# Reshaping a minibinder against a ketosteroid isomerase-related protein

The surface covered in this run was a helical stretch and the loops beside it, on a ketosteroid isomerase-related protein from Bradyrhizobium. The binder was a helical miniprotein of 78 residues. Both the structures and the effect of each swap were computed rather than measured.

Target sequence: MPSHVDLAKLFLNILGSGNLSSLKDIFSEDIRIEYPGLRAVTGSGKVVLLLKRIFSQFETLRFEALDFIQDGEKLCVTWKNDGRLKTGDAFRNEGATVLHIKNGAIDYVSDYFKYDRKDTQP

Starting binder: NSEIEETAKALEKFLKKLPKHPFAYRFIKNFLKEIREAMKKGDYKKAARLAKDAVEMAIIFRENFGLGGDDDYFARRR

Computed backbone of the complex, before any changes:
Amino acid sequence: MPSHVDLAKLFLNILGSGNLSSLKDIFSEDIRIEYPGLRAVTGSGKVVLLLKRIFSQFETLRFEALDFIQDGEKLCVTWKNDGRLKTGDAFRNEGATVLHIKNGAIDYVSDYFKYDRKDTQP
Amino acid sequence: NSEIEETAKALEKFLKKLPKHPFAYRFIKNFLKEIREAMKKGDYKKAARLAKDAVEMAIIFRENFGLGGDDDYFARRR
């Protein structure tokens, strides 16, 4: 059975993979996401569609997981990412993602970004 | 292709409701650009897929921000 840390690493790897349909295999049906700039979005289909569109802007993207802070069902992973937008521009950010994991599935995601959209191009 | 054009016009109308929500505005605006580019290239399969996804995202944003109205095109797309 994968640990909460293993599941968080898998989540980040899928986001960087360009194949986000796999998220449905690790999300609960009633997953809720709190993404910066939006009120909560609920439902695995809606959340996968949202994330697909957000991450479709990247030609390449890699996440490096840094710290893991776990308490029961809750896990916060800090990370750095880097990649290239489809426009050709370099991209990087840092942040933290709070996950709730129950019964081997992620049922909540909340993202916190270190850099604003305008500051993500070195 | 008349259905894709009808969807694009509905999305343009929806954009006018979004000025207070810059993330959602840019999201829908980018869909419109991609749809137009696919139509220019004759890639109607891609344009149709993009249009379907754009309608689904417009429905999500409509609900998320409470942008409904009696004549809302997206109220019928469930």

Each mutant was made from the best design so far, called the working design, and compared with it. All swaps were in the binder. The starting binder could not be placed on the target with any confidence.

## 1. F27T/D53L/N64D

The predicted outcome of F27T/D53L/N64D for engagement of the target was a loss. The swaps replaced an aromatic ring on binder helix 2 with a small polar side chain, and on helix 3 removed one negative charge and added another. Neither this mutant nor its parent had a reliable position on the target, so contacts could not explain the result, and no single swap could be blamed. The starting sequence remained the working design.

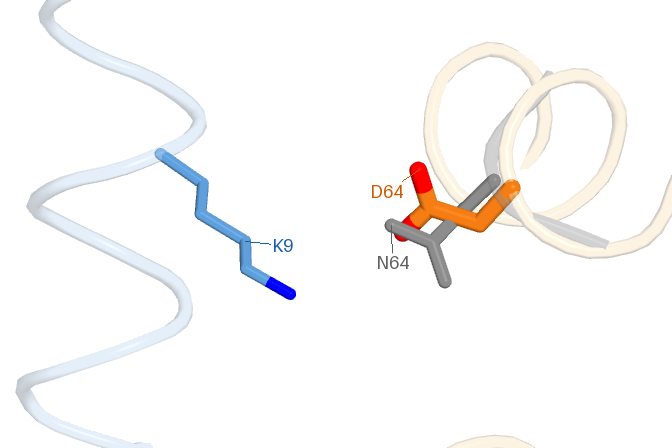
The N64D swap near target K9, with the old binder laid onto the new pose, the old side chain in gray, the new one in orange and the target residue in blue. Dashes in these pictures mark polar contacts in a single prediction; some don't hold up in repeat predictions, and the text doesn't count them.

## 2. N30S/M57I/Y73F

Within the binder, N30S/M57I/Y73F increased predicted affinity for the target. A well-defined complex appeared, in which S30 on helix 2 hydrogen-bonded to target R53 and I57 on helix 3 rested against target L49 and L50. F73, in a binder loop, made no consistent contact.

Isoleucine is branched and less flexible than methionine, which may have suited the two leucines, and a serine hydroxyl can accept a hydrogen bond from arginine. Since the swaps came together, none could be credited alone. All three were carried forward.

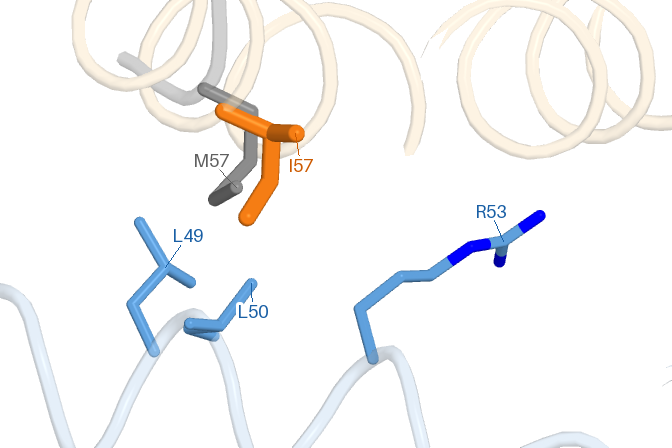
The M57I swap with target L49, L50 and R53.

## 3. D53F

Owing to D53F, the modelled complex weakened sharply. Binder D53, on helix 3, had lain against target L49, and with phenylalanine there the binder no longer had a clear placement. A nonpolar ring beside a leucine sounds attractive, but it may have been too bulky, or the aspartate's charge may have mattered near this positively charged surface. The swap was dropped.

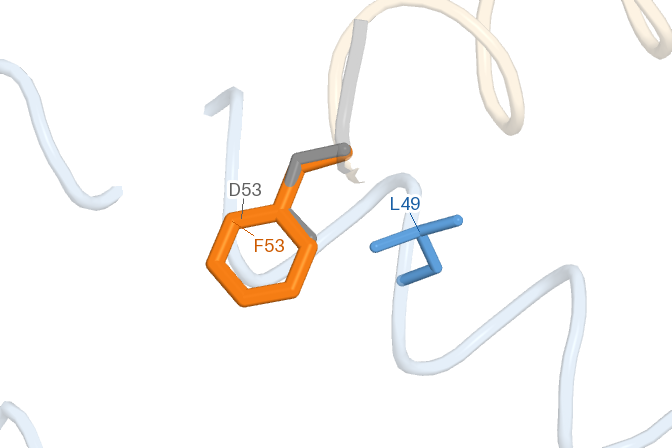
The D53F swap beside target L49, with the mutant laid onto the earlier design's pose.

## 4. E34K

E34K was predicted to make a far looser binder than the working design. E34, on helix 2, had formed a salt bridge with target R53, whereas the mutant could not be positioned reliably. Reversing the charge probably turned an attraction into a repulsion. Glutamate stayed.

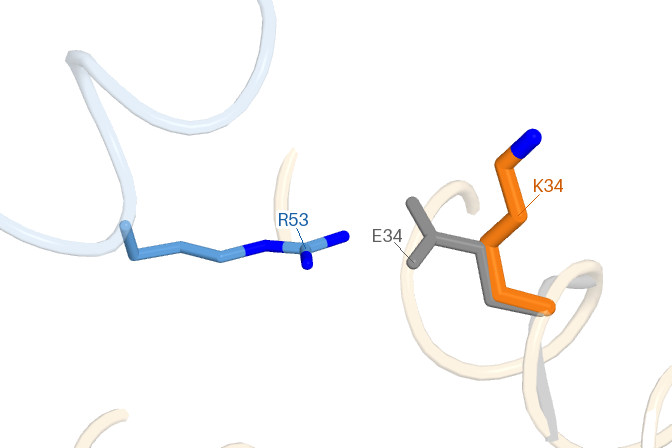
The E34K swap and target R53, with the mutant overlaid on the earlier design's pose.

## 5. D53L

For engagement of the target, the computed outcome of D53L was a large loss. The aspartate's contact with target L49 gave way to an uncertain arrangement, as it had with phenylalanine. Leucine is much closer to aspartate in size, so bulk alone became a weaker explanation. Both replacements removed a negative charge and added a nonpolar group, suggesting that charge or polarity counted here. D53 was retained.

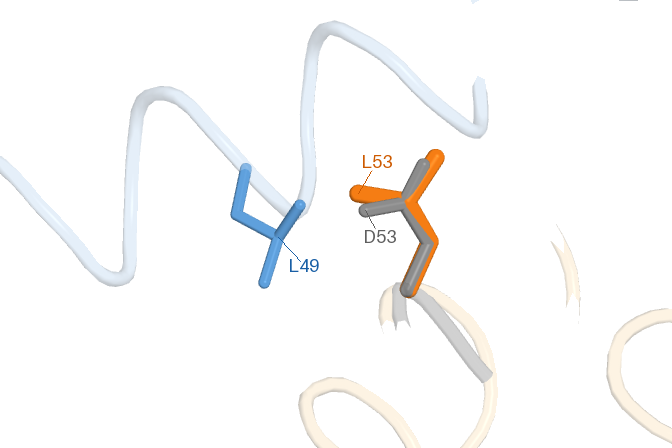
The D53L swap next to target L49, with the mutant placed on the earlier design's pose.

## 6. I57K

The I57K swap greatly decreased the binder's predicted affinity. I57 had sat against target L49 and L50, and the lysine version had no dependable binding mode. Burying a charge against leucines costs it its surrounding water without supplying a partner, and nearby target R53 may have added repulsion. The working design kept isoleucine.

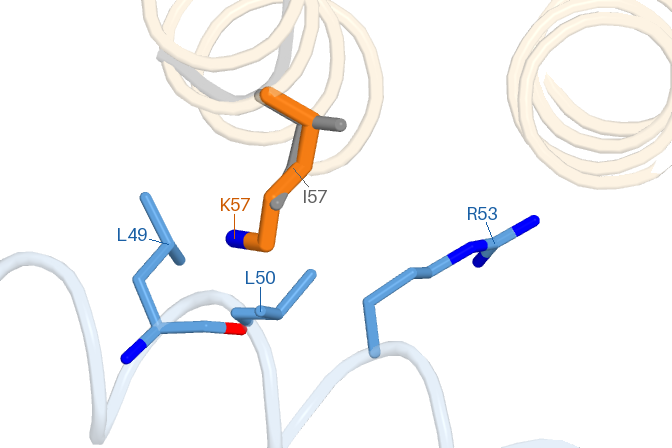
The I57K swap among target L49, L50 and R53, with the mutant laid onto the earlier design's pose.

## 7. F61V

With F61V, the predicted complex weakened. The F61 ring on helix 3 had leaned on L38 in a target loop, and after the swap the binder's position became doubtful. Valine is also nonpolar, but it probably could not reach as far, and it is less comfortable in a helix. This mutant was set aside.

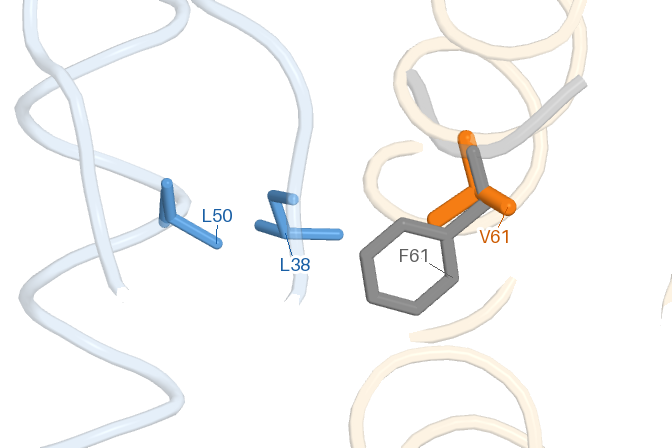
The F61V swap with target L38 and L50.

## 8. I60L

Relative to the working design, I60L was expected to give a looser binder. I60, on helix 3, had fitted against target V41 and K46, while the leucine mutant lacked a well-defined complex. The two side chains have the same size and differ in where they branch, so the result pointed to shape mattering as well as hydrophobicity. I60 stayed.

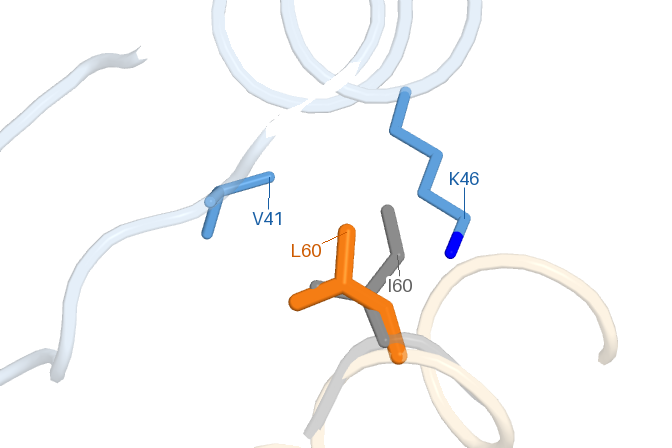
The I60L swap with target V41 and K46.

## 9. F65N

The predicted result of F65N was a loss of engagement. F65, on helix 3, had shared target L38 with binder F61, and no trustworthy placement remained once it became asparagine. A small polar amide is a poor partner for leucine, so the swap likely gave up useful nonpolar contact. It was not kept.

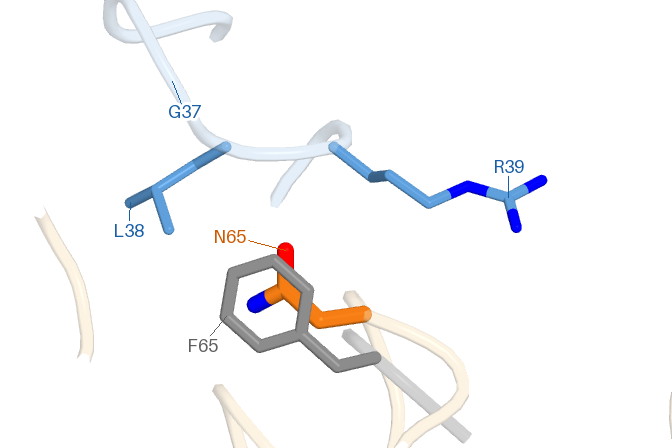
The F65N swap beside target G37, L38 and R39.

## 10. S30E

Within the binder, S30E left predicted affinity about the same. Serine had hydrogen-bonded to target R53, whereas glutamate only grazed it. Opposite charges need suitable geometry to form a salt bridge, and the longer side chain apparently did not find it. General electrostatic attraction may have offset the missing hydrogen bond. The working design kept S30.

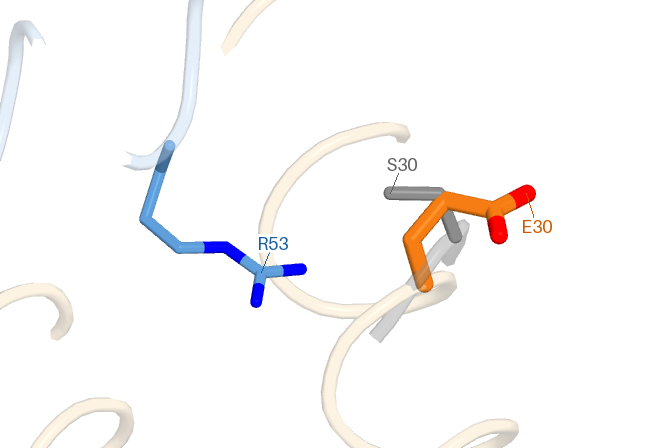
The S30E swap and target R53.

## 11. F23L

Owing to F23L, the modelled complex strengthened. F23, on helix 2, had contacted Y35 and L38 in the target loop. Leucine held on to both and also met G37. Glycine has no side chain and leaves its backbone accessible, so the smaller leucine may have settled closer to the loop. This mutant became the working design.

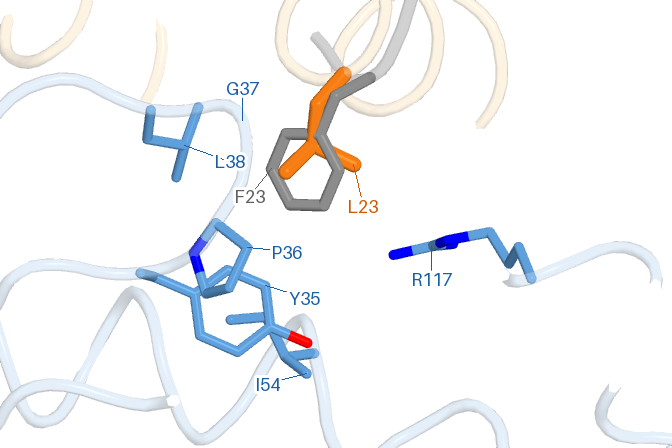
The F23L swap with target Y35, P36, G37, L38, I54 and R117.

## 12. F31E/I57V/E63R

F31E/I57V/E63R gave what was predicted to be a much looser binder than the working design. Beforehand, F31 on helix 2 had rested on target R53, I57 had touched target L49 and R53, and E63 on helix 3 had made a salt bridge with target K46. Afterwards the binder had no convincing position.

Each swap had a plausible cost. F31E removed a ring of the kind that often lies well against arginine, I57V shortened a nonpolar contact, and E63R put a positive charge opposite a lysine. Their shares could not be separated, and all three were discarded.

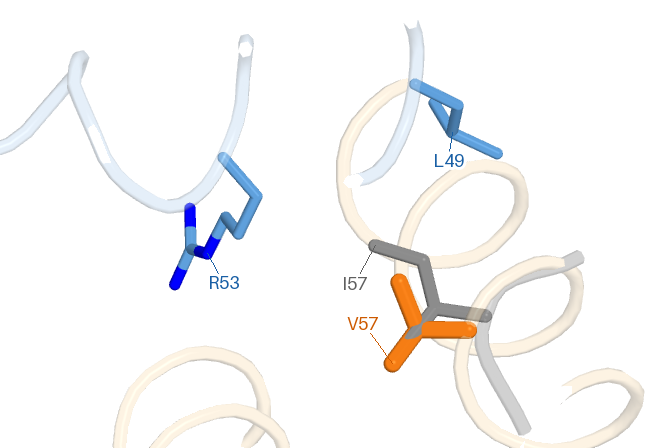
The I57V swap with target L49 and R53, the mutant overlaid on the earlier design's pose.

## 13. I57S

The computed outcome of I57S for target engagement was a large loss. Isoleucine's contacts with target L49 and R53 were replaced by an ill-defined complex. Serine is uncharged, so unlike lysine it could not be faulted for repulsion. The likelier common cause was the removal of a substantial nonpolar side chain. I57 remained.

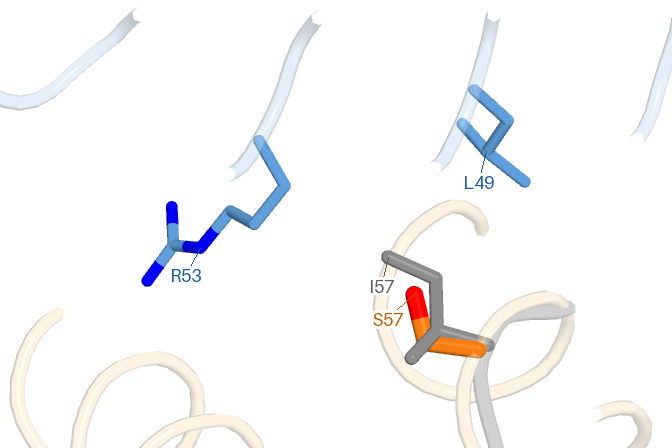
The I57S swap near target L49 and R53, with the mutant placed on the earlier design's pose.

## 14. F27M

The F27M swap increased the binder's predicted affinity. At this helix 2 position, phenylalanine and methionine both lay against target L50, R53 and I54, so the list of partners did not explain the gain. A flexible methionine may simply have followed the contour of the target helix better than a rigid ring. M27 joined the working design.

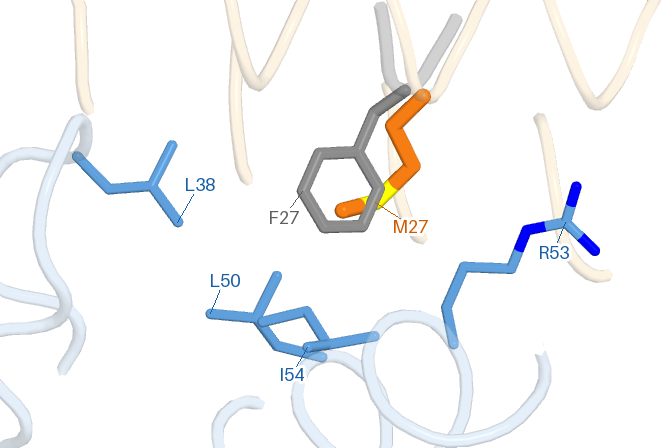
The F27M swap with target L38, L50, R53 and I54.

## 15. S30E

With S30E, now made alongside L23 and M27, the predicted complex weakened. As in mutant 10, a hydrogen bond to target R53 was traded for a glancing contact. The contacts did not show why the same trade was neutral before and costly here, though the intervening helix 2 swaps may have altered the fit around that arginine. Serine stayed again.

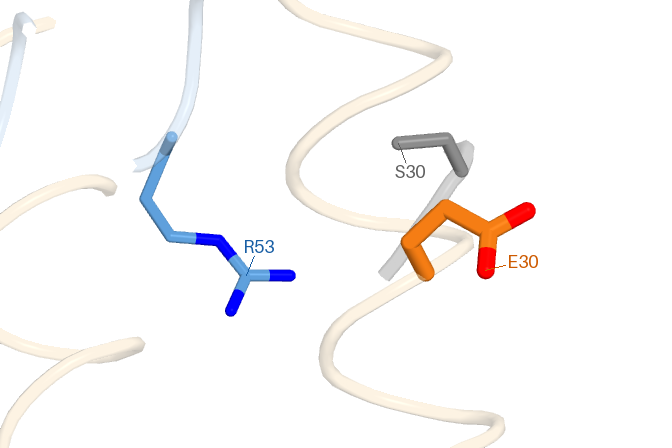
The S30E swap beside target R53.

## 16. L23F

L23F, which restored the starting residue, was predicted to make a tighter binder than the working design. By this point L23 touched target Y35 and L38 but no longer G37. Phenylalanine kept those partners and extended to target I54 and R117, although binder R26 stopped resting against R117.

Leucine had been preferred with phenylalanine at binder position 27, and the preference reversed with methionine there. Positions 23 and 27 lie about one helical turn apart, so perhaps two rings crowded each other while methionine left room for one. F23 was carried forward.

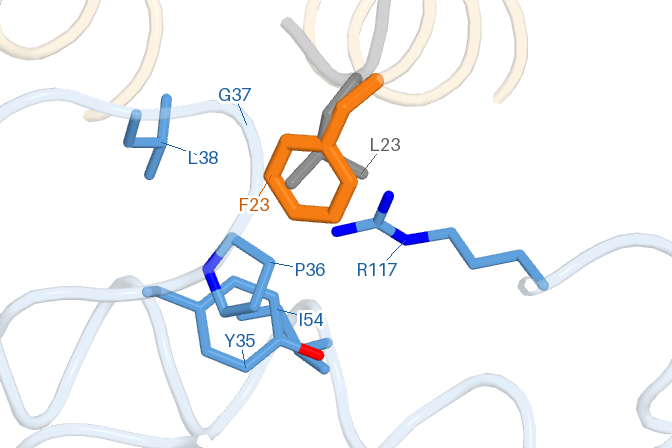
The L23F swap with target Y35, P36, G37, L38, I54 and R117.

## 17. I57E

For engagement of the target, the predicted outcome of I57E was a large loss. I57 had been seated against target L49 and R53, and the glutamate mutant could not be placed with confidence. A possible pairing with the arginine apparently did not make up for the lost nonpolar contact, in line with the lysine and serine results. The swap was rejected.

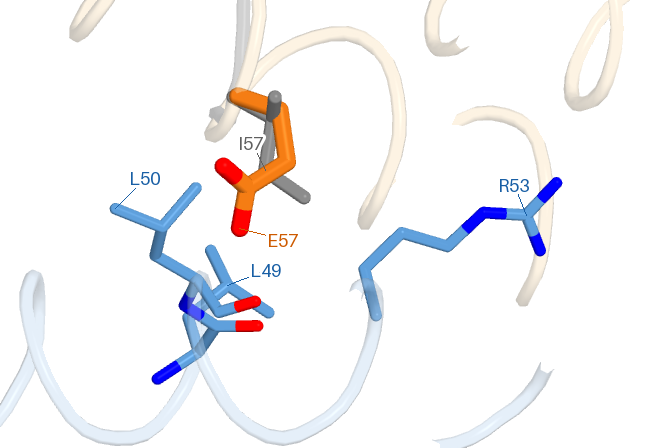
The I57E swap among target L49, L50 and R53, with the mutant laid onto the earlier design's pose.

## The best design

Mutant 16 was the best overall: NSEIEETAKALEKFLKKLPKHPFAYRMIKSFLKEIREAMKKGDYKKAARLAKDAVEIAIIFRENFGLGGDDDFFARRR

It differed from the start by F27M/N30S/M57I/Y73F, had a confidently modelled interface, and was predicted to engage the target far better.

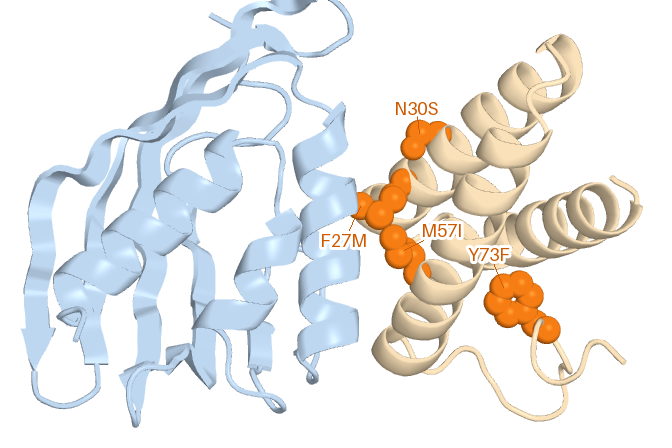
The whole final complex, with the target in pale blue, the binder in pale orange and the side chains that differ from the start as orange spheres.

## What this target wanted from a binder

The predictions favored nonpolar side chains from two binder helices covering target L38, L49, L50 and I54. Binder position 57 did best with isoleucine, since lysine, serine and glutamate each caused a large loss. Isoleucine beat leucine at 60, and phenylalanines at 61 and 65 beat their smaller replacements against target L38. Positions 23 and 27 were best chosen as a pair, with F23 and M27 the favored combination.

Around that patch, the predictions favored polar partners for the target's positive charges. Target R53 received a hydrogen bond from binder S30, a salt bridge from E34 and an aromatic contact from F31, while target K46 paired with binder E63. Binder N64 hydrogen-bonded to the backbone of target R39 and A40. F31, E63 and N64 were only changed in combinations, so their individual importance was less certain.

The changes to avoid, according to these predictions, were a positive charge at binder position 34, polar or charged residues at 57, and smaller side chains at 61 or 65. Two tempting moves also went unrewarded: glutamate at 30 gained nothing from the neighboring arginine, and making binder D53 nonpolar was very costly even though it touched a leucine.